# A minibinder for the glutamate-bearing face of glutaredoxin

A glutamate stands out on this face of glutaredoxin from Actinomycetota, with basic, aromatic and aliphatic side chains of an 83-residue minibinder gathered around it. Every structure and every effect on binding described here is computed, not measured.

Target sequence: MANPADLKKEPLVQIYSRQNCHLCQEAEGIVREVIKDLAFRLEIIYIDGDQELERLYGEEVPVTLINGAKHDYFRVDKKRFSEAILRQHQ

Starting binder: QASFFLHNAFFLRILLFMKDSKKERESFLNLAEKIEDAGIFERFEKKHSEMVYERMERAREDGDEEEAAEDIVILFKRFLARQ

The predicted pose of the binder on its target:
Amino acid sequence: MANPADLKKEPLVQIYSRQNCHLCQEAEGIVREVIKDLAFRLEIIYIDGDQELERLYGEEVPVTLINGAKHDYFRVDKKRFSEAILRQHQ
Amino acid sequence: QASFFLHNAFFLRILLFMKDSKKERESFLNLAEKIEDAGIFERFEKKHSEMVYERMERAREDGDEEEAAEDIVILFKRFLARQ
């Protein structure tokens, strides 16, 4: 389990995603490029086979959250996402 | 069916937003034309209108209207596939 001080310093990025989803792969790819340069934790949650997550997100994936707040859906813009991450570190 | 959505403010705003995105506007209209149950249009609006309005507004600010139009077509397609 991560140290509580570490959790306060690094934002958590969650992407609700689906297998065989081109938009999801593109958003994940952009986020994985940014993690090379900026510190955050990344969790990709595949909704495949989960009836509740499919009901909640099935039409909207990918949905990207930063620290539990919706940042974007369908797409991730690298510049806008990077700026949002930087704001979390301030 | 098709005429119902053309008298609905939400759908008219989508079509206006797509005025310069001909391919996406045609795709959206073609999908809508196949719908025989007006309840489907009402359910789409109820479930997704806030998200669609937010996406359109951000696209105007950011200048990515064509990409947003593509996303709305994808959303509508996904919704229809689950009806």
């Amino acid at each position: 389990m991560a140290n509580p001080a570490d959790l306060k310093k690094e934002p958590l990025v969650q992407i609700y995603s689906r297998q065989n989803c081109h938009l999801c792969q593109e958003a994940e790819g952009i986020v994985r490029e940014v993690i090379k340069d900026l510190a955050f934790r990344l969790e990709i949650i595949y909704i495949d086979g989960d009836q509740e997550l499919e009901r909640l997100y099935g039409e909207e994936v990918p949905v990207t959250l930063i620290n539990g707040a919706k940042h974007d859906y369908f797409r991730v813009d690298k510049k806008r996402f990077s700026e949002a991450i930087l704001r979390q570190h301030q | 069916q098709a005429s119902f959505f053309l008298h609905n403010a939400f759908f008219l705003r989508i079509l206006l937003f797509m005025k310069d995105s001909k391919k996406e506007r045609e795709s959206f209209l073609n999908l809508a034309e196949k719908i025989e149950d007006a309840g489907i249009f009402e359910r789409f609006e109820k479930k997704h209108s806030e998200m669609v309005y937010e996406r359109m507004e951000r696209a105007r600010e950011d200048g990515d209207e064509e990409e947003a139009a593509e996303d709305i077509v994808i959303l509508f397609k996904r919704f229809l596939a689950r009806q």

That glutamate is the target's Glu59. The site also includes its acidic neighbour Glu60, the aromatic pair Tyr73 and Phe74, and the charged Asp72 and Arg75. The binder meets them with helices 4 and 5. Each variant is made from the current lead, the best design so far, and compared with it.

## Helix 4 and the acidic pair

The binder's His48 hydrogen-bonds to target Glu59 and rests against Glu60. Is the His48→Arg variant expected to keep, gain or lose binding?

It is expected to lose some, so the starting design remains the current lead. Arg48 forms a salt bridge with target Glu59, while binder Lys47 switches from that glutamate to Glu60. Binder Leu75 also leaves Glu59, and binder Glu67 loses its salt bridge to target Arg75. The new charge seems to displace existing contacts more than add to them.

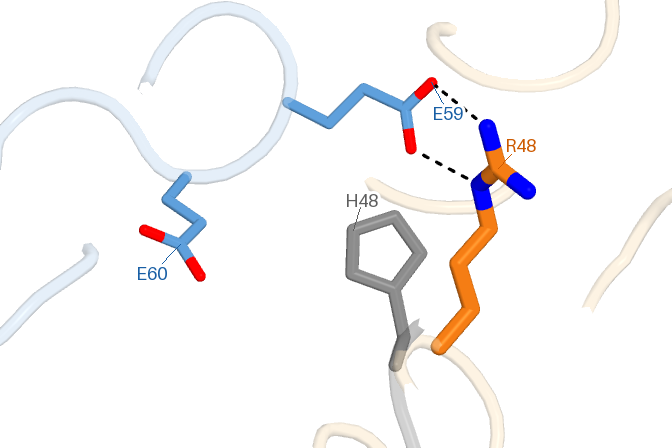
His48→Arg beside target Glu59 and Glu60, with the old side chain gray, the new one orange and target residues blue. Each close-up shows one of several predicted models, with close polar atoms joined by dashes; only those that persist from model to model count as bonds in the text.

Neither Phe41 nor Glu61 of the binder has a steady contact with the target. Does predicted binding go up, go down or stay flat with Phe41→Lys and Glu61→Arg?

It stays about flat, and the replacements are not kept. The new side chains find no lasting partner either, which probably explains why the added positive charge counts for so little.

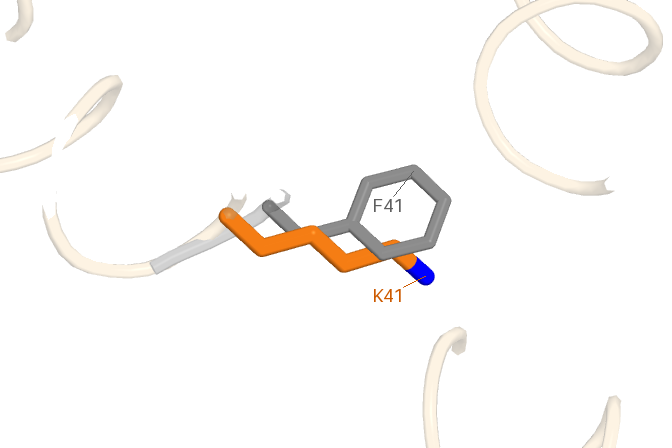
Phe41→Lys, with no target residue near enough to draw.

The binder's Met51 lies against target Tyr73 and Phe74, its Ile74 grazes target Leu23, and its Lys46 has no steady partner. What do Lys46→Glu, Met51→Ser and Ile74→Leu do to binding?

They enhance it in the prediction, and all three enter the current lead. Ser51 hydrogen-bonds to target Glu60 and Lys70, and stays against Tyr73, adding a backbone hydrogen bond to it. Leu74 settles on target Phe74, while Glu46 makes no steady contact. A small hydroxyl plausibly suits the polar groups here while leucine takes over covering the ring, but no single replacement can be credited.

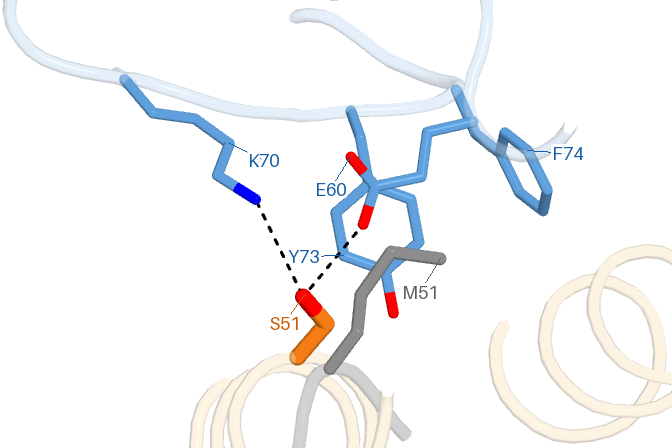
Met51→Ser among target Glu60, Lys70, Tyr73 and Phe74.

## Helix 5 and its surroundings

The binder's His48, Arg78 and Phe79 all touch target Glu59, and Arg78 hydrogen-bonds to the target backbone at Glu59 and Val61. May I ask whether His48→Asn, Arg78→Tyr and Phe79→Met are bad news for binding?

Yes, the prediction is very bad news, and the current lead stays. The variant cannot be placed reliably on the target, so its contacts are unknown. Reshaping so much around one glutamate may remove an anchor.

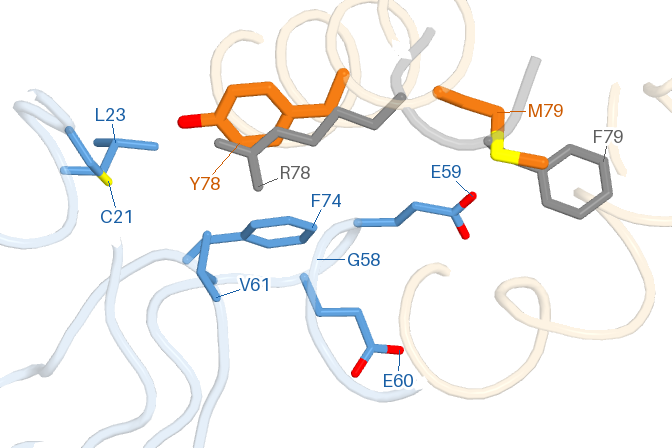
Arg78→Tyr and Phe79→Met near target Glu59, Glu60, Val61 and Phe74.

Binder Asp71 forms a salt bridge with target Arg75 and, like binder Leu74, lies against target Phe74. Is binding better after Asp71→Tyr and Leu74→Tyr, or not?

It is predicted to be far worse, and the variant is dropped. No dependable arrangement of the complex emerges. The bulky rings may crowd target Phe74, and neither supplies the aspartate's negative charge.

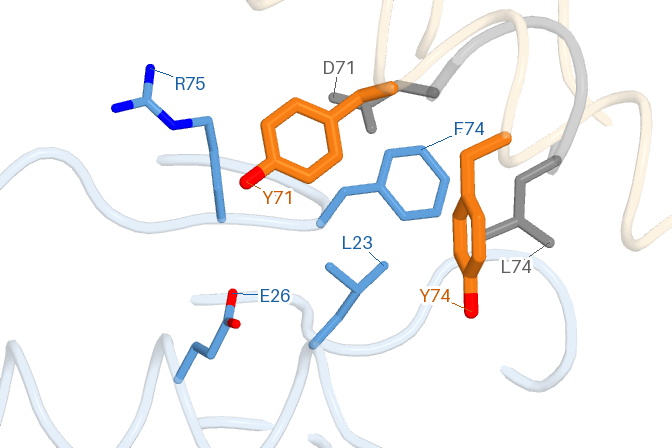
Asp71→Tyr and Leu74→Tyr with target Leu23, Glu26, Phe74 and Arg75.

Binder Asp62 brushes target Arg80, binder Phe79 leans on target Glu59, and binder Arg82 forms salt bridges with target Glu54 and Glu59. Briefly: Asp62→Gln, Phe79→Glu and Arg82→Tyr, and binding?

They greatly impair modelled binding and are not kept. How this variant would sit is uncertain. Removing a positive charge and adding a negative one beside the target's glutamates is a likely cause.

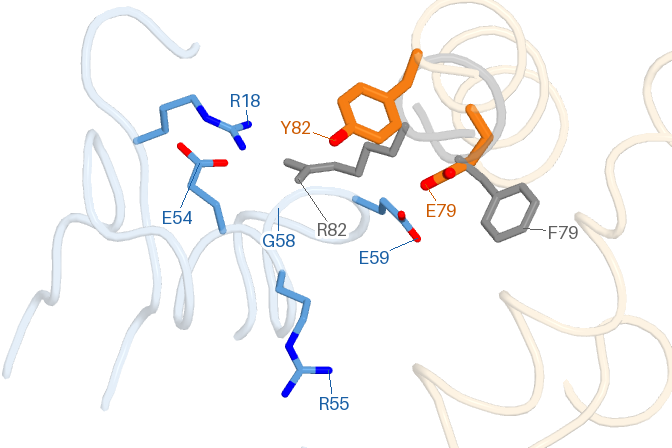
Arg82→Tyr and Phe79→Glu, laid onto the earlier design's pose, near target Arg18, Glu54 and Glu59.

Binder His48 touches the target's acidic pair, while binder Glu70 skims target Arg75 and binder Asp71 pairs with it. Should we expect His48→Asp, Glu70→Val and Asp71→Gly to keep, gain or lose binding?

Expect a large loss, leaving the current lead in place. There is no trustworthy complex to inspect. Asp48 may repel the acidic pair, while Gly71 gives up a salt bridge and could loosen the helix.

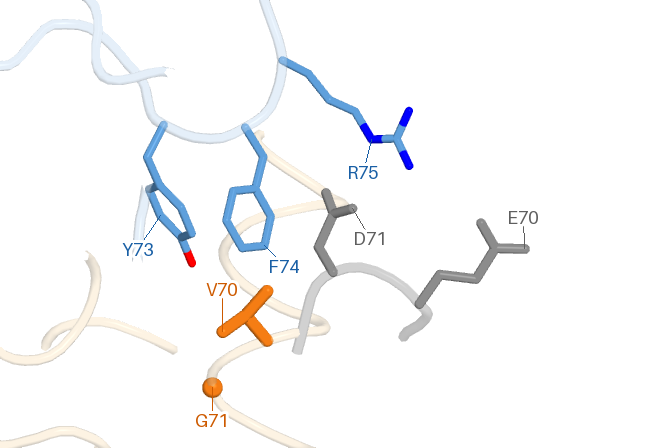
Asp71→Gly and Glu70→Val, laid onto the earlier design's pose, beside target Tyr73, Phe74 and Arg75.

Over in helix 3, binder Ser27 has no steady target contact. Up, down or flat: how does Ser27→Ala affect binding?

The prediction is roughly flat, so serine stays. Ala27 has no steady partner either. Elsewhere, binder His48 settles against target Glu59 and binder Asp62 pairs with target Arg80, so extra contacts in a model need not mean a better design.

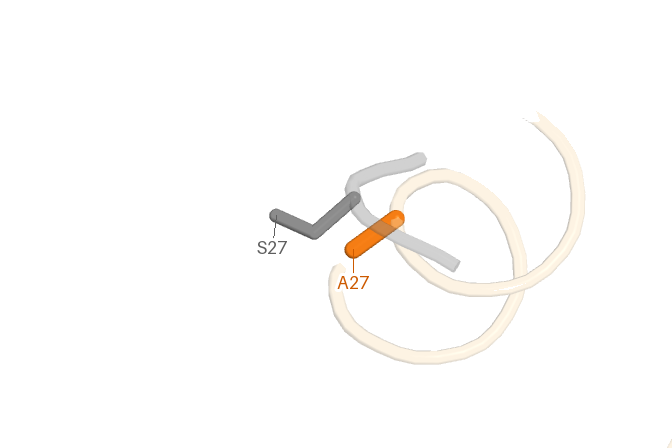
Ser27→Ala, with no target residue close enough to show.

Binder Arg78 hydrogen-bonds to the backbone of target Glu59 and Val61, but sits near the positive charge of target Arg18. Can you explain what Arg78→Asn does to binding?

It enhances predicted binding, and Asn78 joins the current lead. The asparagine still touches target Glu59 and bonds to its backbone, though the bond to Val61 goes. Relief of repulsion may account for the gain: the charge near target Arg18 is gone, and binder Arg55 is no longer close to target Arg75.

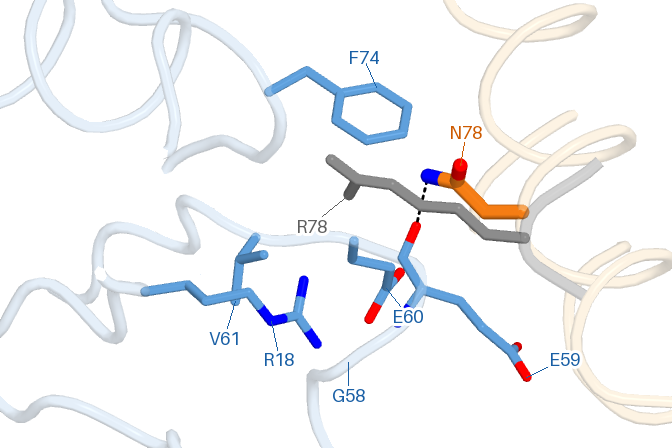
Arg78→Asn with target Arg18, Glu59, Val61 and Phe74.

## Around target Glu59 and Phe74

Binder Lys47 pairs with target Glu59 and bonds to the backbone of target Arg55. Binder Val52 just reaches target Tyr73, and binder Asp71 contacts target Phe74 and Arg75. Are Lys47→Tyr, Val52→Phe and Asp71→Tyr bad news for binding?

Yes, computed binding is far worse, and none is kept. The binder finds no convincing position. Trading charged partners for large rings probably hurts, although Asp71→Tyr again comes with other changes and cannot be blamed alone.

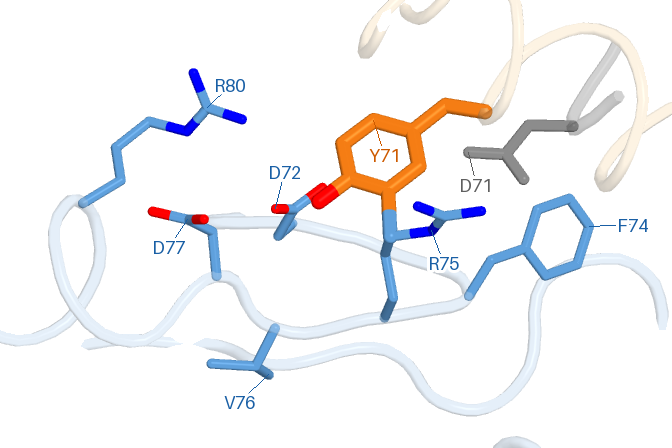
Asp71→Tyr near target Asp72, Phe74, Arg75 and Arg80.

Besides Lys47 with its salt bridge to target Glu59, the binder has Arg55 grazing target Tyr73 and Leu75 resting on target Glu59 and Phe74. Is binding better after Lys47→Gln, Arg55→Gln and Leu75→Ile?

No, it is predicted to be much worse, and the current lead stands. Gln47 only brushes target Arg55, Ile75 keeps target Phe74 but loses Glu59, and binder Asp71 no longer lies against target Arg75. Gln55 does settle on target Tyr73, and binder His48 and Glu67 gain contacts, but these apparently cannot offset the losses around Glu59.

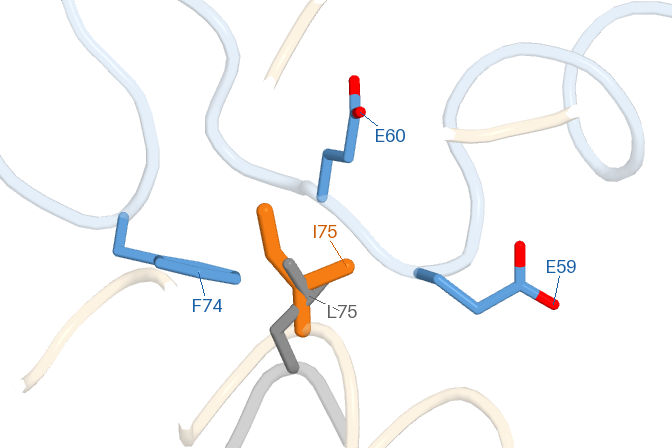
Leu75→Ile beside target Glu59, Glu60 and Phe74.

Binder Arg82 pairs with target Glu54 and Glu59 and bonds to the backbone of the former, despite target Arg18 nearby. In brief, what of Arg82→Tyr alone?

It sharply impairs predicted binding, so arginine stays. No reliable complex is found. This single replacement suggests that the arginine's links to the glutamates are worth more than any repulsion from target Arg18 costs.

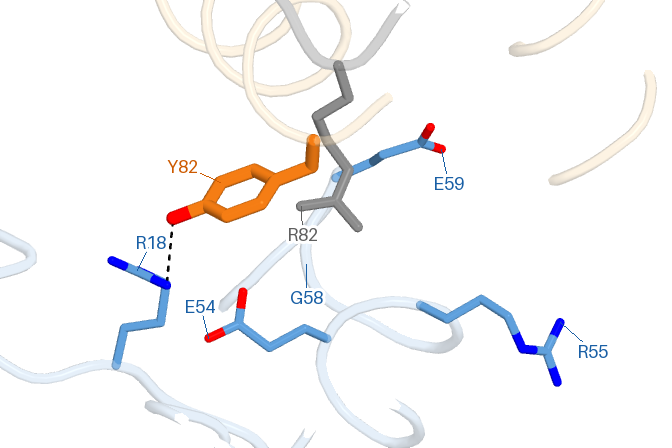
Arg82→Tyr with target Arg18, Glu54, Gly58 and Glu59.

Binder Phe79 rests against target Glu59. Could you tell me whether Phe79→Gln is expected to keep, gain or lose binding?

It is expected to lose a great deal and is set aside. Its placement is too uncertain to give contacts. The ring may cover the nonpolar stem of the glutamate or steady the binder's helices in a way that a flexible amide cannot.

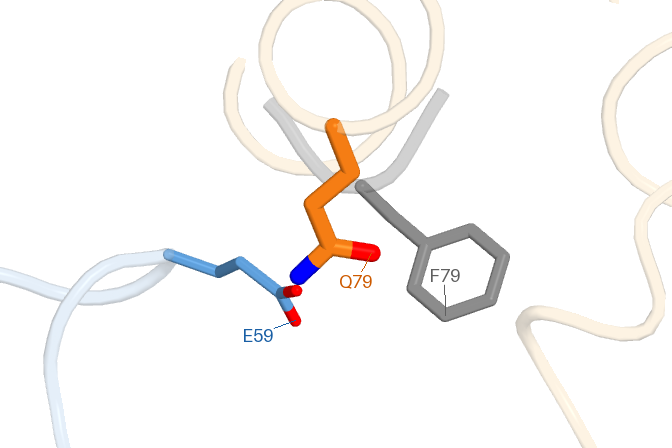
Phe79→Gln, laid onto the earlier design's pose, beside target Glu59.

Binder Leu75 spans target Glu59 and Phe74. Is binding up, down or flat with Leu75→Val?

It is far down in the prediction, and leucine stays. The variant has no well-defined place on the target. Valine is shorter, branches nearer the backbone and favors helices less, so being hydrophobic appears not to be enough here.

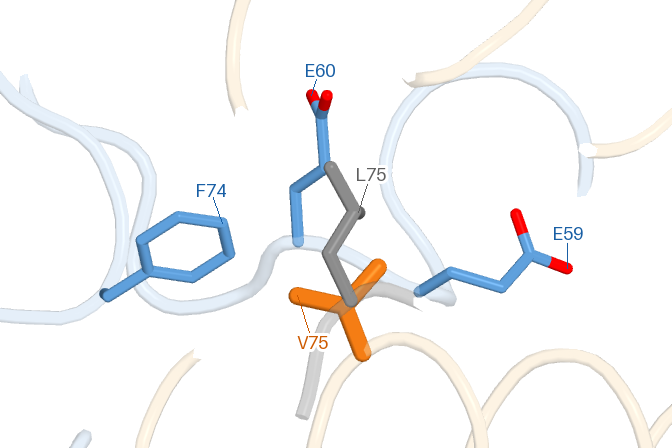
Leu75→Val with target Glu59, Glu60 and Phe74.

Binder Glu67 pairs with target Arg75, binder Phe79 touches target Glu59, and binder Arg82 bridges target Glu54 and Glu59. What do Glu67→Trp, Phe79→Arg and Arg82→Lys do to binding?

They are predicted to impair it severely and are discarded. No credible bound structure results. Losing Phe79 could be enough, given the result with glutamine, so whether lysine can stand in for Arg82 remains open.

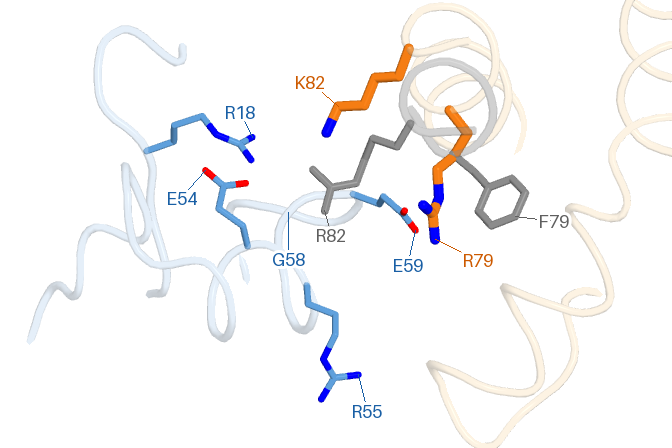
Arg82→Lys and Phe79→Arg near target Arg18, Glu54 and Glu59.

## The target backbone at Val61 and Tyr73

Binder Ala9, in helix 2, has no steady target contact, while binder Asn78 touches target Glu59 and bonds to its backbone. Would Ala9→Leu with Asn78→Arg be bad news for binding?

No, it is very good news: predicted binding is far better, and both enter the current lead. Arg78 again bonds to the backbone of target Glu59 and Val61 and now lies against Phe74, though it is back near Arg18. Binder Arg55 gains a salt bridge to target Asp72 and a bond to the backbone of Tyr73. Less favorably, binder Glu54 nears target Asp72, and binder Arg58 no longer rests on target Arg80.

Leu9 makes no steady target contact, yet it is all that separates this variant from the earlier lead that Arg78→Asn improved on. It may adjust the binder's internal packing so that arginine fits better, but the contacts do not show how.

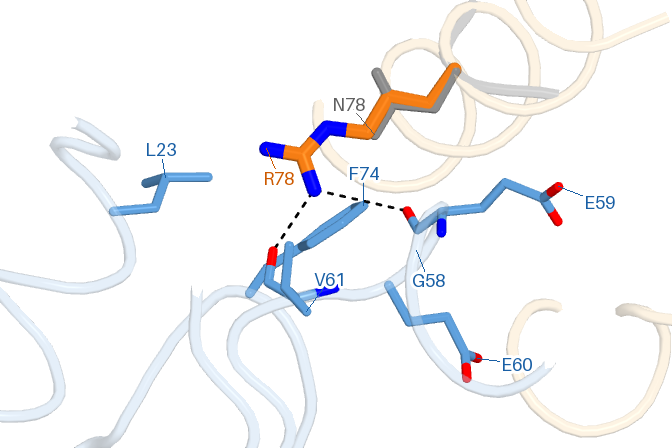
Asn78→Arg among target Leu23, Glu59, Val61 and Phe74.

Binder Lys47 engages target Glu59 and the backbone of target Arg55, while the binder's own Arg55 holds target Asp72 and Tyr73. Is binding better after Lys47→Arg and Arg55→Lys, or not?

It is computed to be worse, and the current lead is retained. Both positions keep their contacts, and Arg47 adds a bond to the backbone of target Leu56. Lys55 comes near the like charge of target Arg75, which may hurt, but with other contacts gained elsewhere the loss is not clearly explained.

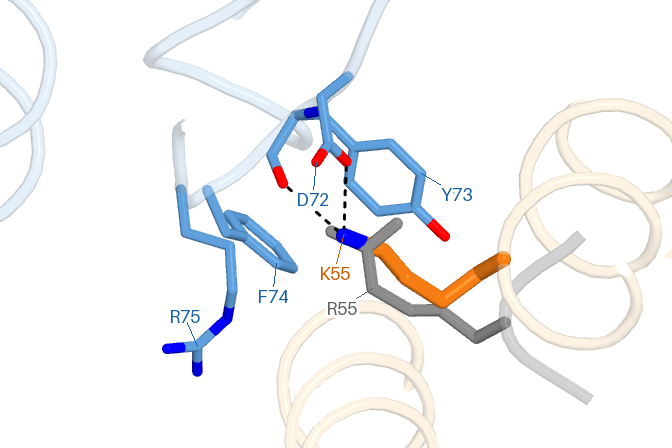
Binder Arg55→Lys beside target Asp72, Tyr73, Phe74 and Arg75.

## The whole interface

The best design overall carries Ala9→Leu, Lys46→Glu, Met51→Ser and Ile74→Leu, with position 78 back at arginine. It is predicted to bind far better than the starting design, and its interface is modelled with confidence.

Final binder: QASFFLHNLFFLRILLFMKDSKKERESFLNLAEKIEDAGIFERFEEKHSESVYERMERAREDGDEEEAAEDIVLLFKRFLARQ

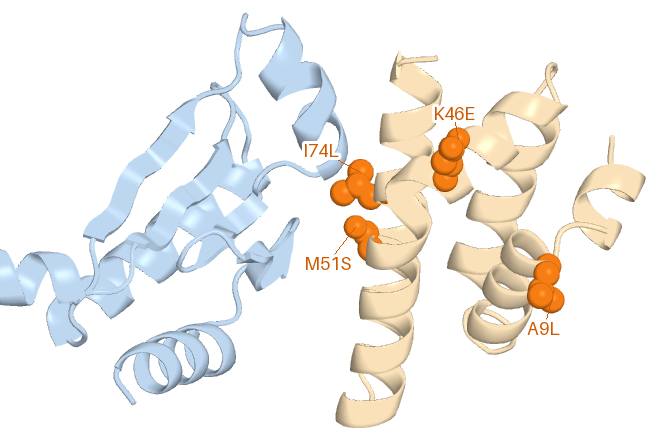
The final complex, with the target pale blue, the binder pale orange and side chains that differ from the start as orange spheres.

What does this target want from a binder?

The predictions favor surrounding target Glu59 with both polar and nonpolar side chains. Single replacements support histidine over arginine at binder position 48, leucine over valine at 75, phenylalanine over glutamine at 79 and arginine over tyrosine at 82.

Evidence from combined replacements is less direct. It favors a small hydrogen-bonding residue at binder position 51 and leucine at 74 against target Phe74. It also supports binder Lys47, Arg55 and Asp71 opposite target Glu59, Asp72 and Arg75, respectively. Binder position 78 suits a side chain that hydrogen-bonds to the target backbone, with the best result coming from arginine accompanied by Leu9.

The predictions argue against acids beside target Glu59, bulky rings in place of salt bridges, and assuming that a similar side chain will do. At this interface, even leucine to valine, or an exchange of lysine and arginine, lowers computed binding.